# A helical minibinder against a Streptomyces DUF5958 protein

The target is a Streptomyces protein of the DUF5958 family, or possibly one domain of it. Its site is largely helical, with hydrophobic side chains set among polar and charged ones.

Target sequence: MGALRDSTTRLSERKARQVHERTVILNELAQGLRPLPRGLEWFASLADEEQSVALRELCQFCIQARATTSDALEGVRRSGLRPTHTPSVLVARGRVDEQLGKVAALAPRHERIKAFRLLVHVLGLADARRRERSCADGCGHEWHRLAGDREPGKTTG

The starting binder, 64 residues long: SAREIRKDAFDVLAKARQKARKGGLSRRKQMEIIEKYAIIMALADGDEKKMRKILKEMKEILNS

Modelled complex:
Amino acid sequence: MGALRDSTTRLSERKARQVHERTVILNELAQGLRPLPRGLEWFASLADEEQSVALRELCQFCIQARATTSDALEGVRRSGLRPTHTPSVLVARGRVDEQLGKVAALAPRHERIKAFRLLVHVLGLADARRRERSCADGCGHEWHRLAGDREPGKTTG
Amino acid sequence: SAREIRKDAFDVLAKARQKARKGGLSRRKQMEIIEKYAIIMALADGDEKKMRKILKEMKEILNS
């Protein structure tokens, strides 16, 4: 009878599954294991509040990965997007911090989608710089091509 | 506060992600940490004692 008092057994179970799914998807996108168009479909299907939460978490992953202004600028180049309003402009200027999440909560939906695309690239770039011991020499440079993204320096856009 | 506990839980999650990428944490352990993070994020703000217990478990897994 004591199992019913577990912290996971009540109203929170559905929320916990939602958070779990989001976290797995964000990690797979960052590692190039999930194609960006599939991730965009998932993100676009989210309610406004859930999009804002996903952006805040993605932003915090970038901060932990020590994403730089250089990563943000390269992310803009690879995404092909023209930043137009606050969340995507902040990312394009390298402003990947807690304020981005707060601003994204107030942004129109199309700006959240742009910010999401940019941040996925930024996280992947920051991760690539930190993978020096994760595998044999040289293999970490291939993450950019595993998800179907165009190779650096050869892309249109 | 619940906000601070959730922030600390995310920091553990993020460290686990980096450790796993370097081969220092098994995929099974990373998934356990993700599950516990999800529970902390789903708990009500008043469940601070439960949150702290789960946070401690996450840290133990990270350092195991």

Binder helix 1 faces target Phe61, Gln64 and Asp127, while helix 2 lies along target Lys15 to Thr23. All structures and effects described here are computed, not measured. Each round makes substitutions in the best binder so far, called the reference, and is compared with it.

## The two contact helices

What does F10E do, given that binder Phe10 rests against target Glu57, Gln60 and Phe61? It is computed to be strongly unfavorable, and no reliable binding pose emerges. Glutamate probably fails twice over, removing a ring from Phe61 and bringing negative charge near Glu57.

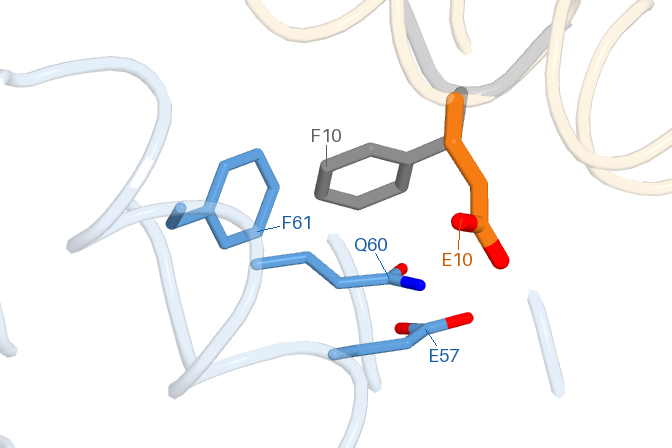
F10E overlaid on the earlier pose near target Glu57, Gln60 and Phe61, with the old side chain gray, the new one orange and target residues blue. Each close-up shows one of several predicted models, with close polar atoms joined by dashes; the text counts only contacts that most of the models share.

How about I34T, E35D, A38V and M41Q? Binder Ile34 contacts target His20 and Thr23, Glu35 grazes His20, Ala38 meets Ala16, Val19 and His20, and Met41 touches Val19. The set is computed to be very unfavorable, with no dependable pose. Threonine may offer too little hydrophobic surface, or valine may crowd alanine's space.

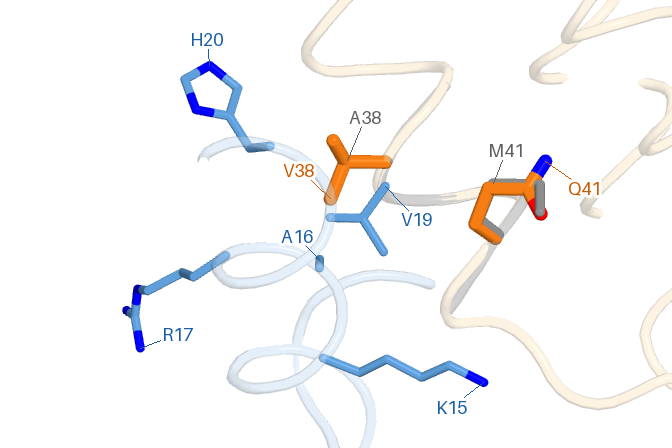
A38V and M41Q overlaid on the earlier pose near target Ala16, Val19 and His20.

Next, what follows from A14M, Q18L and I39L? Binder Ala14 touches target Phe61 and Gln64, Gln18 hydrogen-bonds to Asp127, and Ile39 has no lasting partner. The combination is computed to be unfavorable. Met14 keeps alanine's partners, while the leucines only brush target Arg130 and Ala16. Losing the Asp127 hydrogen bond may be the cost.

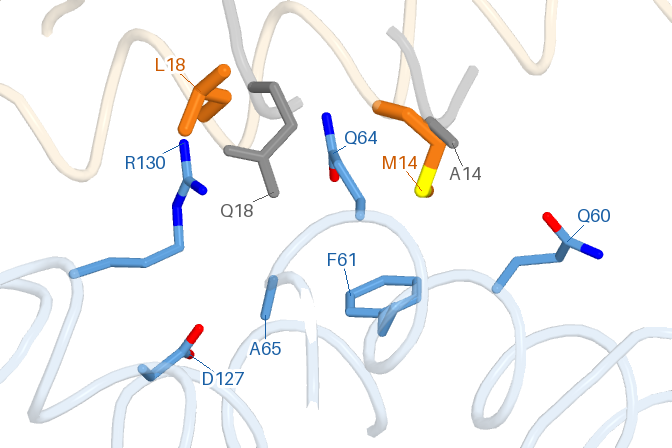
A14M and Q18L near target Phe61, Gln64, Asp127 and Arg130.

## The middle of helix 1

And A14F alone, putting a ring where alanine meets target Phe61 and Gln64? This is computed to be favorable and becomes the reference. Phe14 lies against target Gln64, Ala65 and Arg130. Hydrogen bonds also appear from binder Phe10's backbone to target Gln64, from Arg17 to Asn27, and from Gln30 to Gln31. In this setting, the ring plausibly fills spare room and settles the helix.

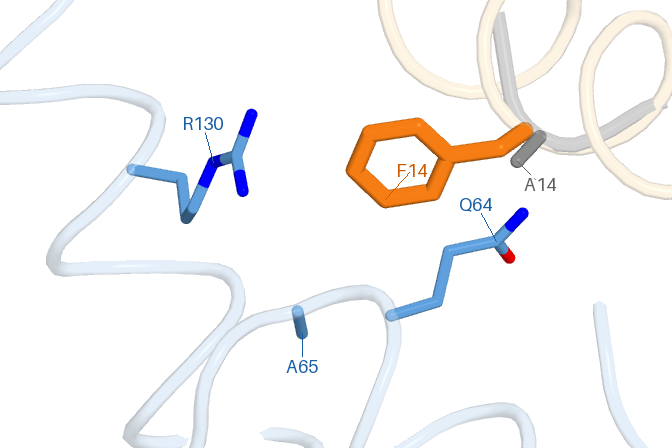
A14F with target Gln64, Ala65 and Arg130, the old binder overlaid on the new pose.

What happens with F10Y, F14A and R17L? Binder Phe10 and Phe14 flank target Gln64, and Arg17 bonds to Asn27 while touching Ala30, Gln31 and Phe61. The result is computed to be highly unfavorable, and the pose is uncertain. Ala14 gives back the recent gain, but the starting design had it too, so suspicion falls on tyrosine's hydroxyl or leucine's inability to form arginine's bonds.

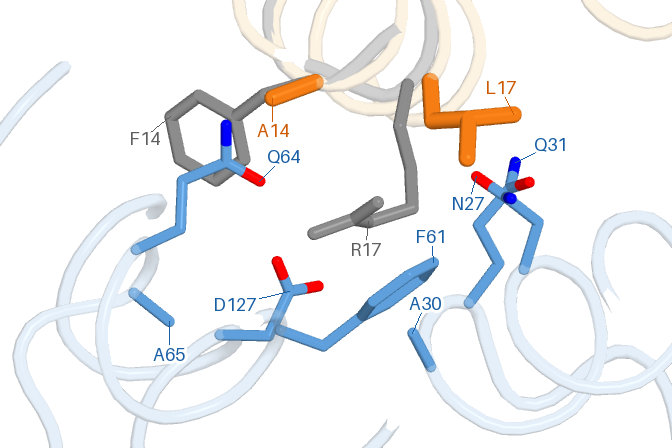
R17L and F14A overlaid on the earlier pose near target Asn27, Phe61 and Gln64.

Where do D11T, L13H, F14Y and R21K lead? Binder Asp11 hydrogen-bonds to target Gln64, Leu13 touches Thr23 and Phe61, Phe14 reaches Arg130, and Arg21 pairs with Asp127. Together they are computed to be strongly unfavorable. His13 gains a hydrogen bond to target Asn27, Tyr14 to Arg130, and Lys21 to Ala30's backbone. However, the Asp127 salt bridge and the bonds from binder positions 10 and 11 to Gln64 disappear. New polar contacts apparently do not repay those losses.

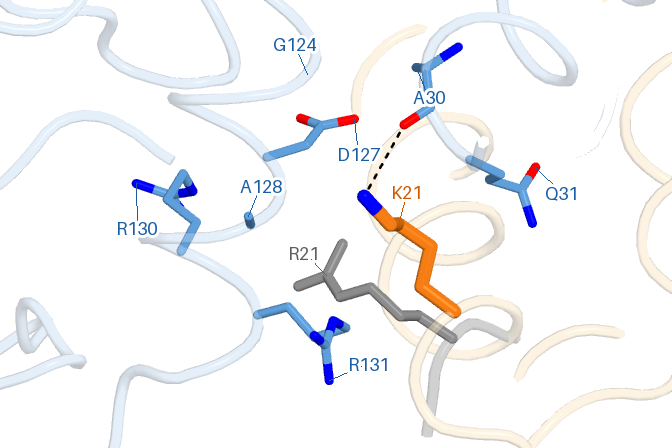
R21K near target Ala30, Gln31, Asp127 and Arg131.

What of L13N, R17K, R27Y and Y37N? Binder Leu13 and Arg17 share target Phe61, Arg27 pairs with Glu28, and Tyr37 contacts Val19 and Thr23 while bonding to Glu57. The effect is computed to be heavily unfavorable, leaving no credible pose. The asparagines may strip away hydrophobic contact, though the lost salt bridge or lysine's poorer bonding could also contribute.

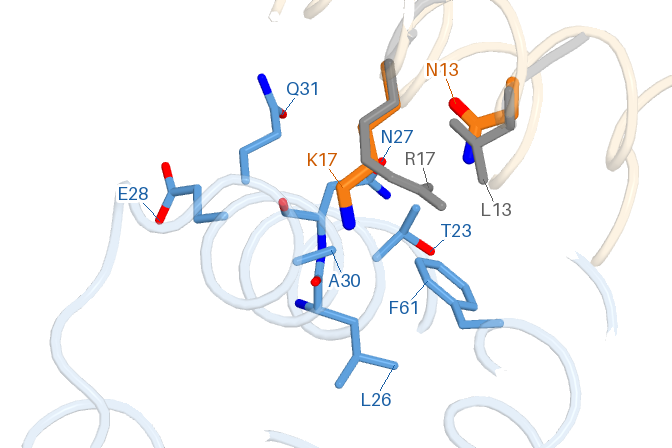
R17K and L13N overlaid on the earlier pose near target Thr23, Asn27 and Phe61.

How does L13Y fare alone, where leucine sits against target Thr23 and Phe61? It is computed to be very unfavorable, and the binder cannot be placed with confidence. Here the cause is isolated: the space probably suits a compact aliphatic group better than a long ring with a polar tip.

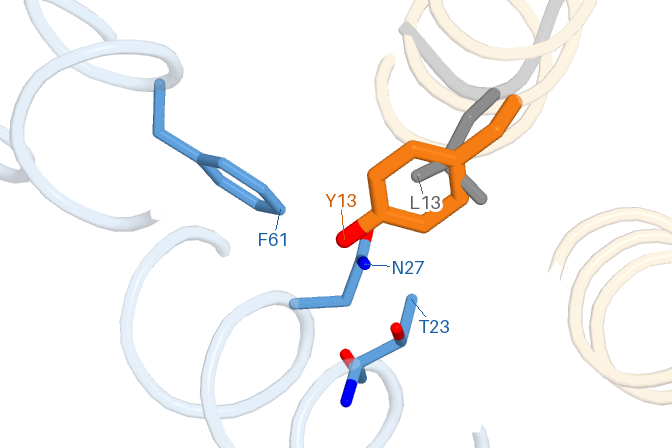
L13Y overlaid on the earlier pose near target Thr23, Asn27 and Phe61.

What comes of F14W, R17Y and A42Q? Binder Phe14 meets target Gln64, Ala65 and Arg130, Arg17 bonds to Asn27, and Ala42 nestles against Lys15 and Ala16. This round is computed to be sharply unfavorable, without a trustworthy pose. Each new side chain is bulkier or more rigid, so crowding is plausible, though its location is unknown.

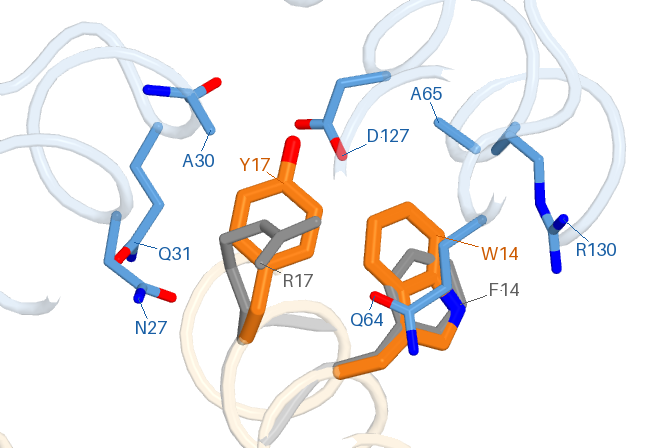
R17Y and F14W overlaid on the earlier pose near target Asn27, Gln64 and Arg130.

## Around target Glu57 and Arg131

What would F10Y, I34L and Y37R change? Binder Phe10 covers target Gln60, Phe61 and Gln64, Ile34 touches Thr23 and Val24, and Tyr37 bonds to Glu57. They are computed to be strongly unfavorable, with no convincing pose. Arginine could in principle pair with Glu57, but may replace the ring poorly against Val19 and Thr23. The other substitutions remain suspects too.

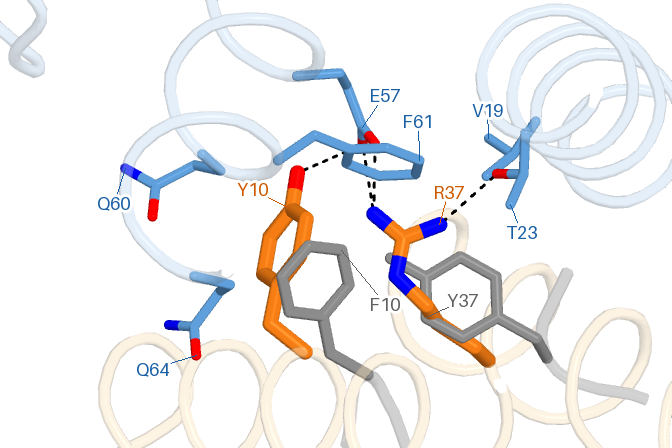
F10Y and Y37R near target Val19, Glu57 and Phe61.

How do R17N, R21E, K22T and M41R play out? Binder Arg17 spans target Asn27 to Phe61, Arg21 pairs with Asp127 beside Arg131, Lys22 skims Ser134, and Met41 touches Val19. The outcome is computed to be very unfavorable. Glu21 forms salt bridges with target Arg130 and Arg131, and Arg41 with Glu57, though close to the positive Arg22. Thr22 loses contact, and Asn17 keeps only the Asn27 bond. Arginine's lost packing at 17 may outweigh the new charge pairs.

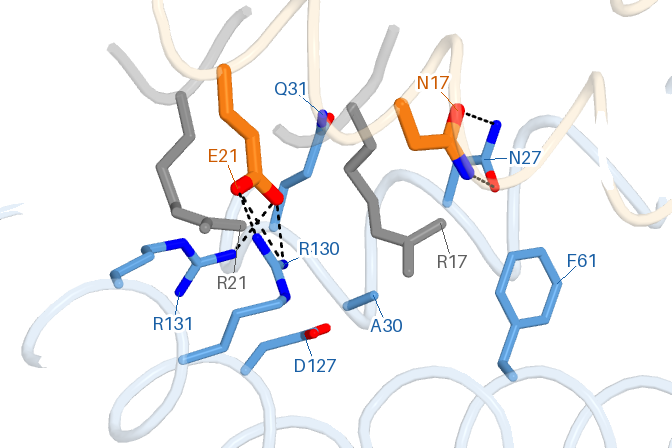
R17N and R21E near target Asn27, Phe61, Arg130 and Arg131.

And F10L, L13K, Y37N and A42F? Binder Phe10 and Leu13 lie on target Phe61, Tyr37 bonds to Glu57, and Ala42 meets Lys15 and Ala16. These are computed to be severely unfavorable, and no pose is well supported. Two rings vanish, a charge enters a hydrophobic patch and a small residue grows, any of which could disrupt the fit.

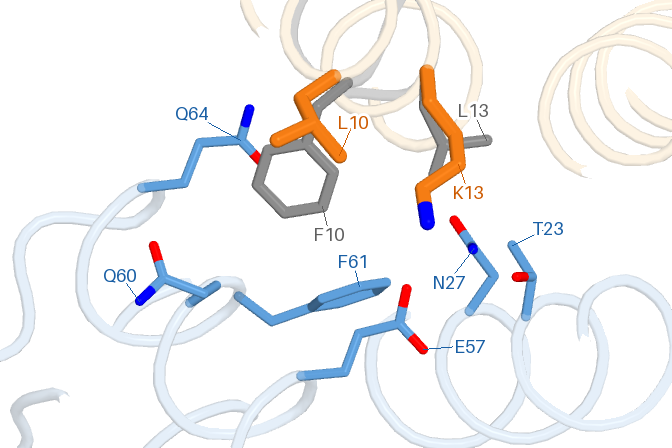
F10L and L13K overlaid on the earlier pose near target Thr23, Gln60 and Phe61.

What about R3K, K22E and M41Q? Binder Arg3 has no regular partner, Lys22 skims target Ser134, and Met41 touches Val19. The trio is computed to be favorable and is carried forward as the reference. Lys3 stays out of contact, Glu22 leans on target Arg131, and Gln41 keeps Val19 while adding a backbone hydrogen bond with Lys15. Binder Arg17 leaves target Ala30. Negative charge probably suits this arginine-rich edge, but credit cannot be divided. M41Q also belonged to the second round, a reminder that a losing set can hide a tolerable substitution.

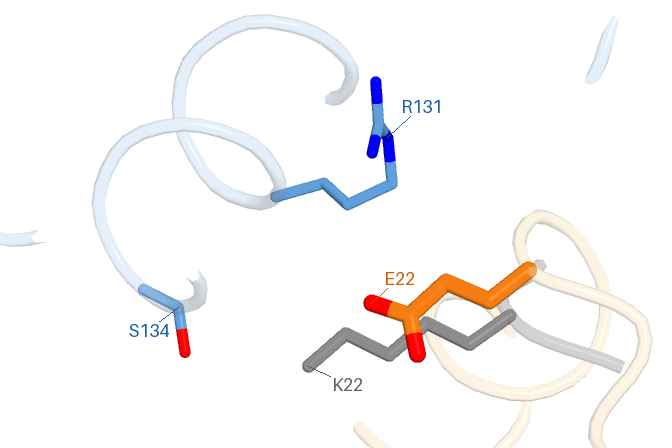
K22E beside target Arg131 and Ser134.

## Helix 2 and the rim of the site

What results from F10Y, F14W, Q30N and A42D? The binder's two phenylalanines flank target Gln64, Gln30 bonds to Gln31, and Ala42 contacts Lys15 and Ala16. The change is computed to be strongly unfavorable, with the pose unresolved. Tyr10, Trp14 and larger residues at 42 all recur in losing sets, suggesting limited room, although none is tested alone.

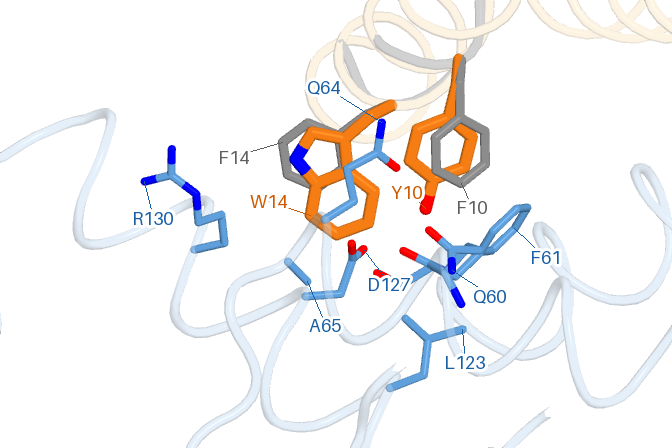
F10Y and F14W overlaid on the earlier pose near target Phe61, Gln64 and Arg130.

How does helix 2 respond to I34Y, Q41N and A42W? Binder Ile34 touches target Thr23, Val24 and Asn27, Gln41 meets Lys15 and Val19, and Ala42 meets Lys15 and Ala16. The response is computed to be highly unfavorable, and placement is unreliable. Two large rings may wedge the closely fitted helices apart.

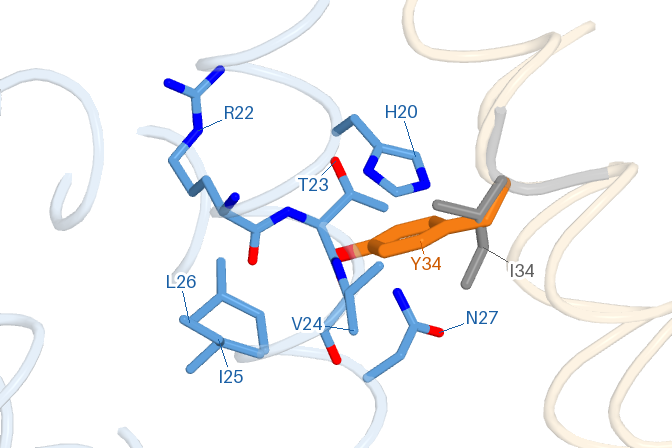
I34Y overlaid on the earlier pose near target His20, Thr23, Val24 and Asn27.

Where do F14M, Q18R, R21L and Q30F take the design? Binder Phe14 contacts target Gln64, Ala65 and Arg130, Gln18 touches Arg131, Arg21 pairs with Asp127 beside Arg131, and Gln30 bonds to Gln31. This set is computed to be favorable and supplies the new reference.

Leu21 lies against target Gln31, Asp127, Arg130 and Arg131, Met14 against Phe61 and Gln64, and Phe30 against Asn27. Arg18 touches target Arg130 despite their like charges. Binder Glu22 now pairs with Arg130, and Arg17 reaches target Leu123, while contacts to Thr23, Gln31 and Asn27 from binder positions 13, 17 and 34, respectively, are lost. Leucine may help by covering the arginines' hydrocarbon stems without repelling them, but its contribution is not isolated.

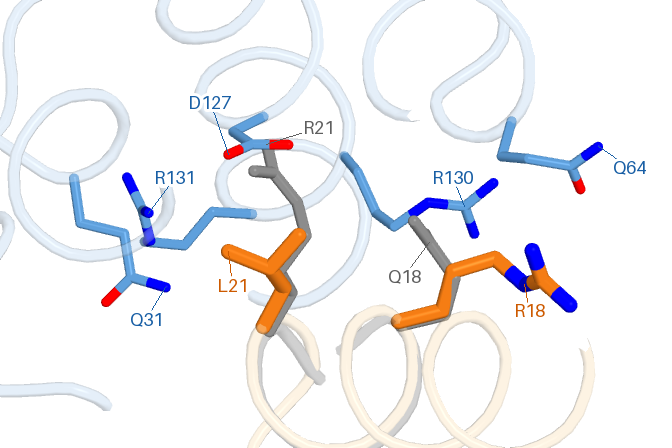
R21L and Q18R near target Asp127, Arg130 and Arg131, the old binder overlaid on the new pose.

What do M14G, E35K and A44S bring? Binder Met14 touches target Phe61 and Gln64, Glu35 grazes His20, and Ala44 sits in a loop without steady contact. The round is computed to be roughly neutral, so the reference stays. Gly14 hardly reaches target Gln64, and the other two positions remain peripheral. Backbone hydrogen bonds appear between binder Phe10 and target Gln64, and binder Glu22 and target His141, perhaps offsetting the missing side chain.

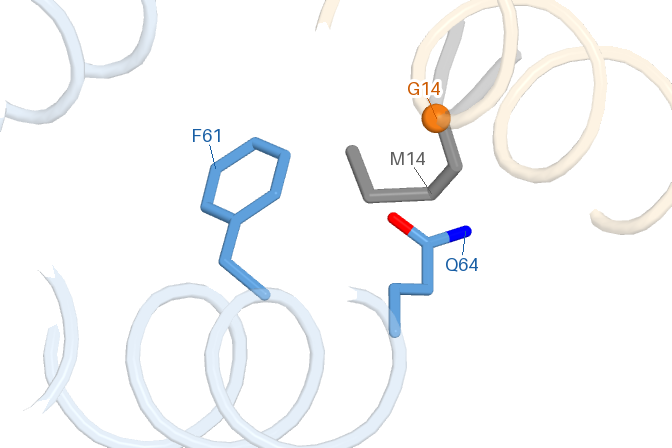
M14G beside target Phe61 and Gln64.

## What the site asks of a binder

The best design comes from the sixteenth round and is computed to be far more favorable than the start, with a confidently predicted interface. It carries R3K, A14M, Q18R, R21L, K22E, Q30F and M41Q.

Its sequence: SAKEIRKDAFDVLMKARRKALEGGLSRRKFMEIIEKYAIIQALADGDEKKMRKILKEMKEILNS

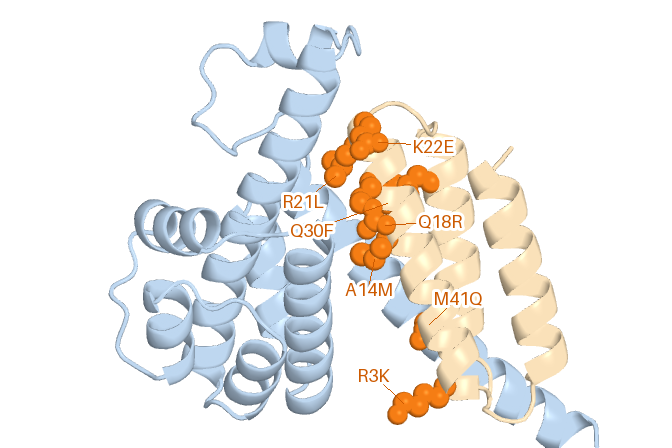
The final complex, with the target pale blue, the binder pale orange and side chains that differ from the start as orange spheres.

The predictions favor binder Phe10 and Leu13 against target Phe61, the clearest lesson because single substitutions test both. They also favor keeping binder Arg17, which reaches target Asn27 and Asp127, and Tyr37, which joins Val19 to Glu57. Along helix 2, they favor a compact hydrophobic residue at 34 and alanines at 38 and 42, though the evidence for all these comes from combined substitutions.

The rim appears more flexible. The best model has binder Leu21 and Glu22 against the target's Arg130 region, Phe30 on Asn27, and Gln41 on Val19. Position 14 benefits from phenylalanine early on, yet later accommodates methionine or glycine.

The predictions argue against negative charge at binder position 10, tyrosine at 13 and, less certainly, bulk along helix 2's contact face. Extra hydrogen bonds and salt bridges do not rescue the variants that give up established contacts in these models.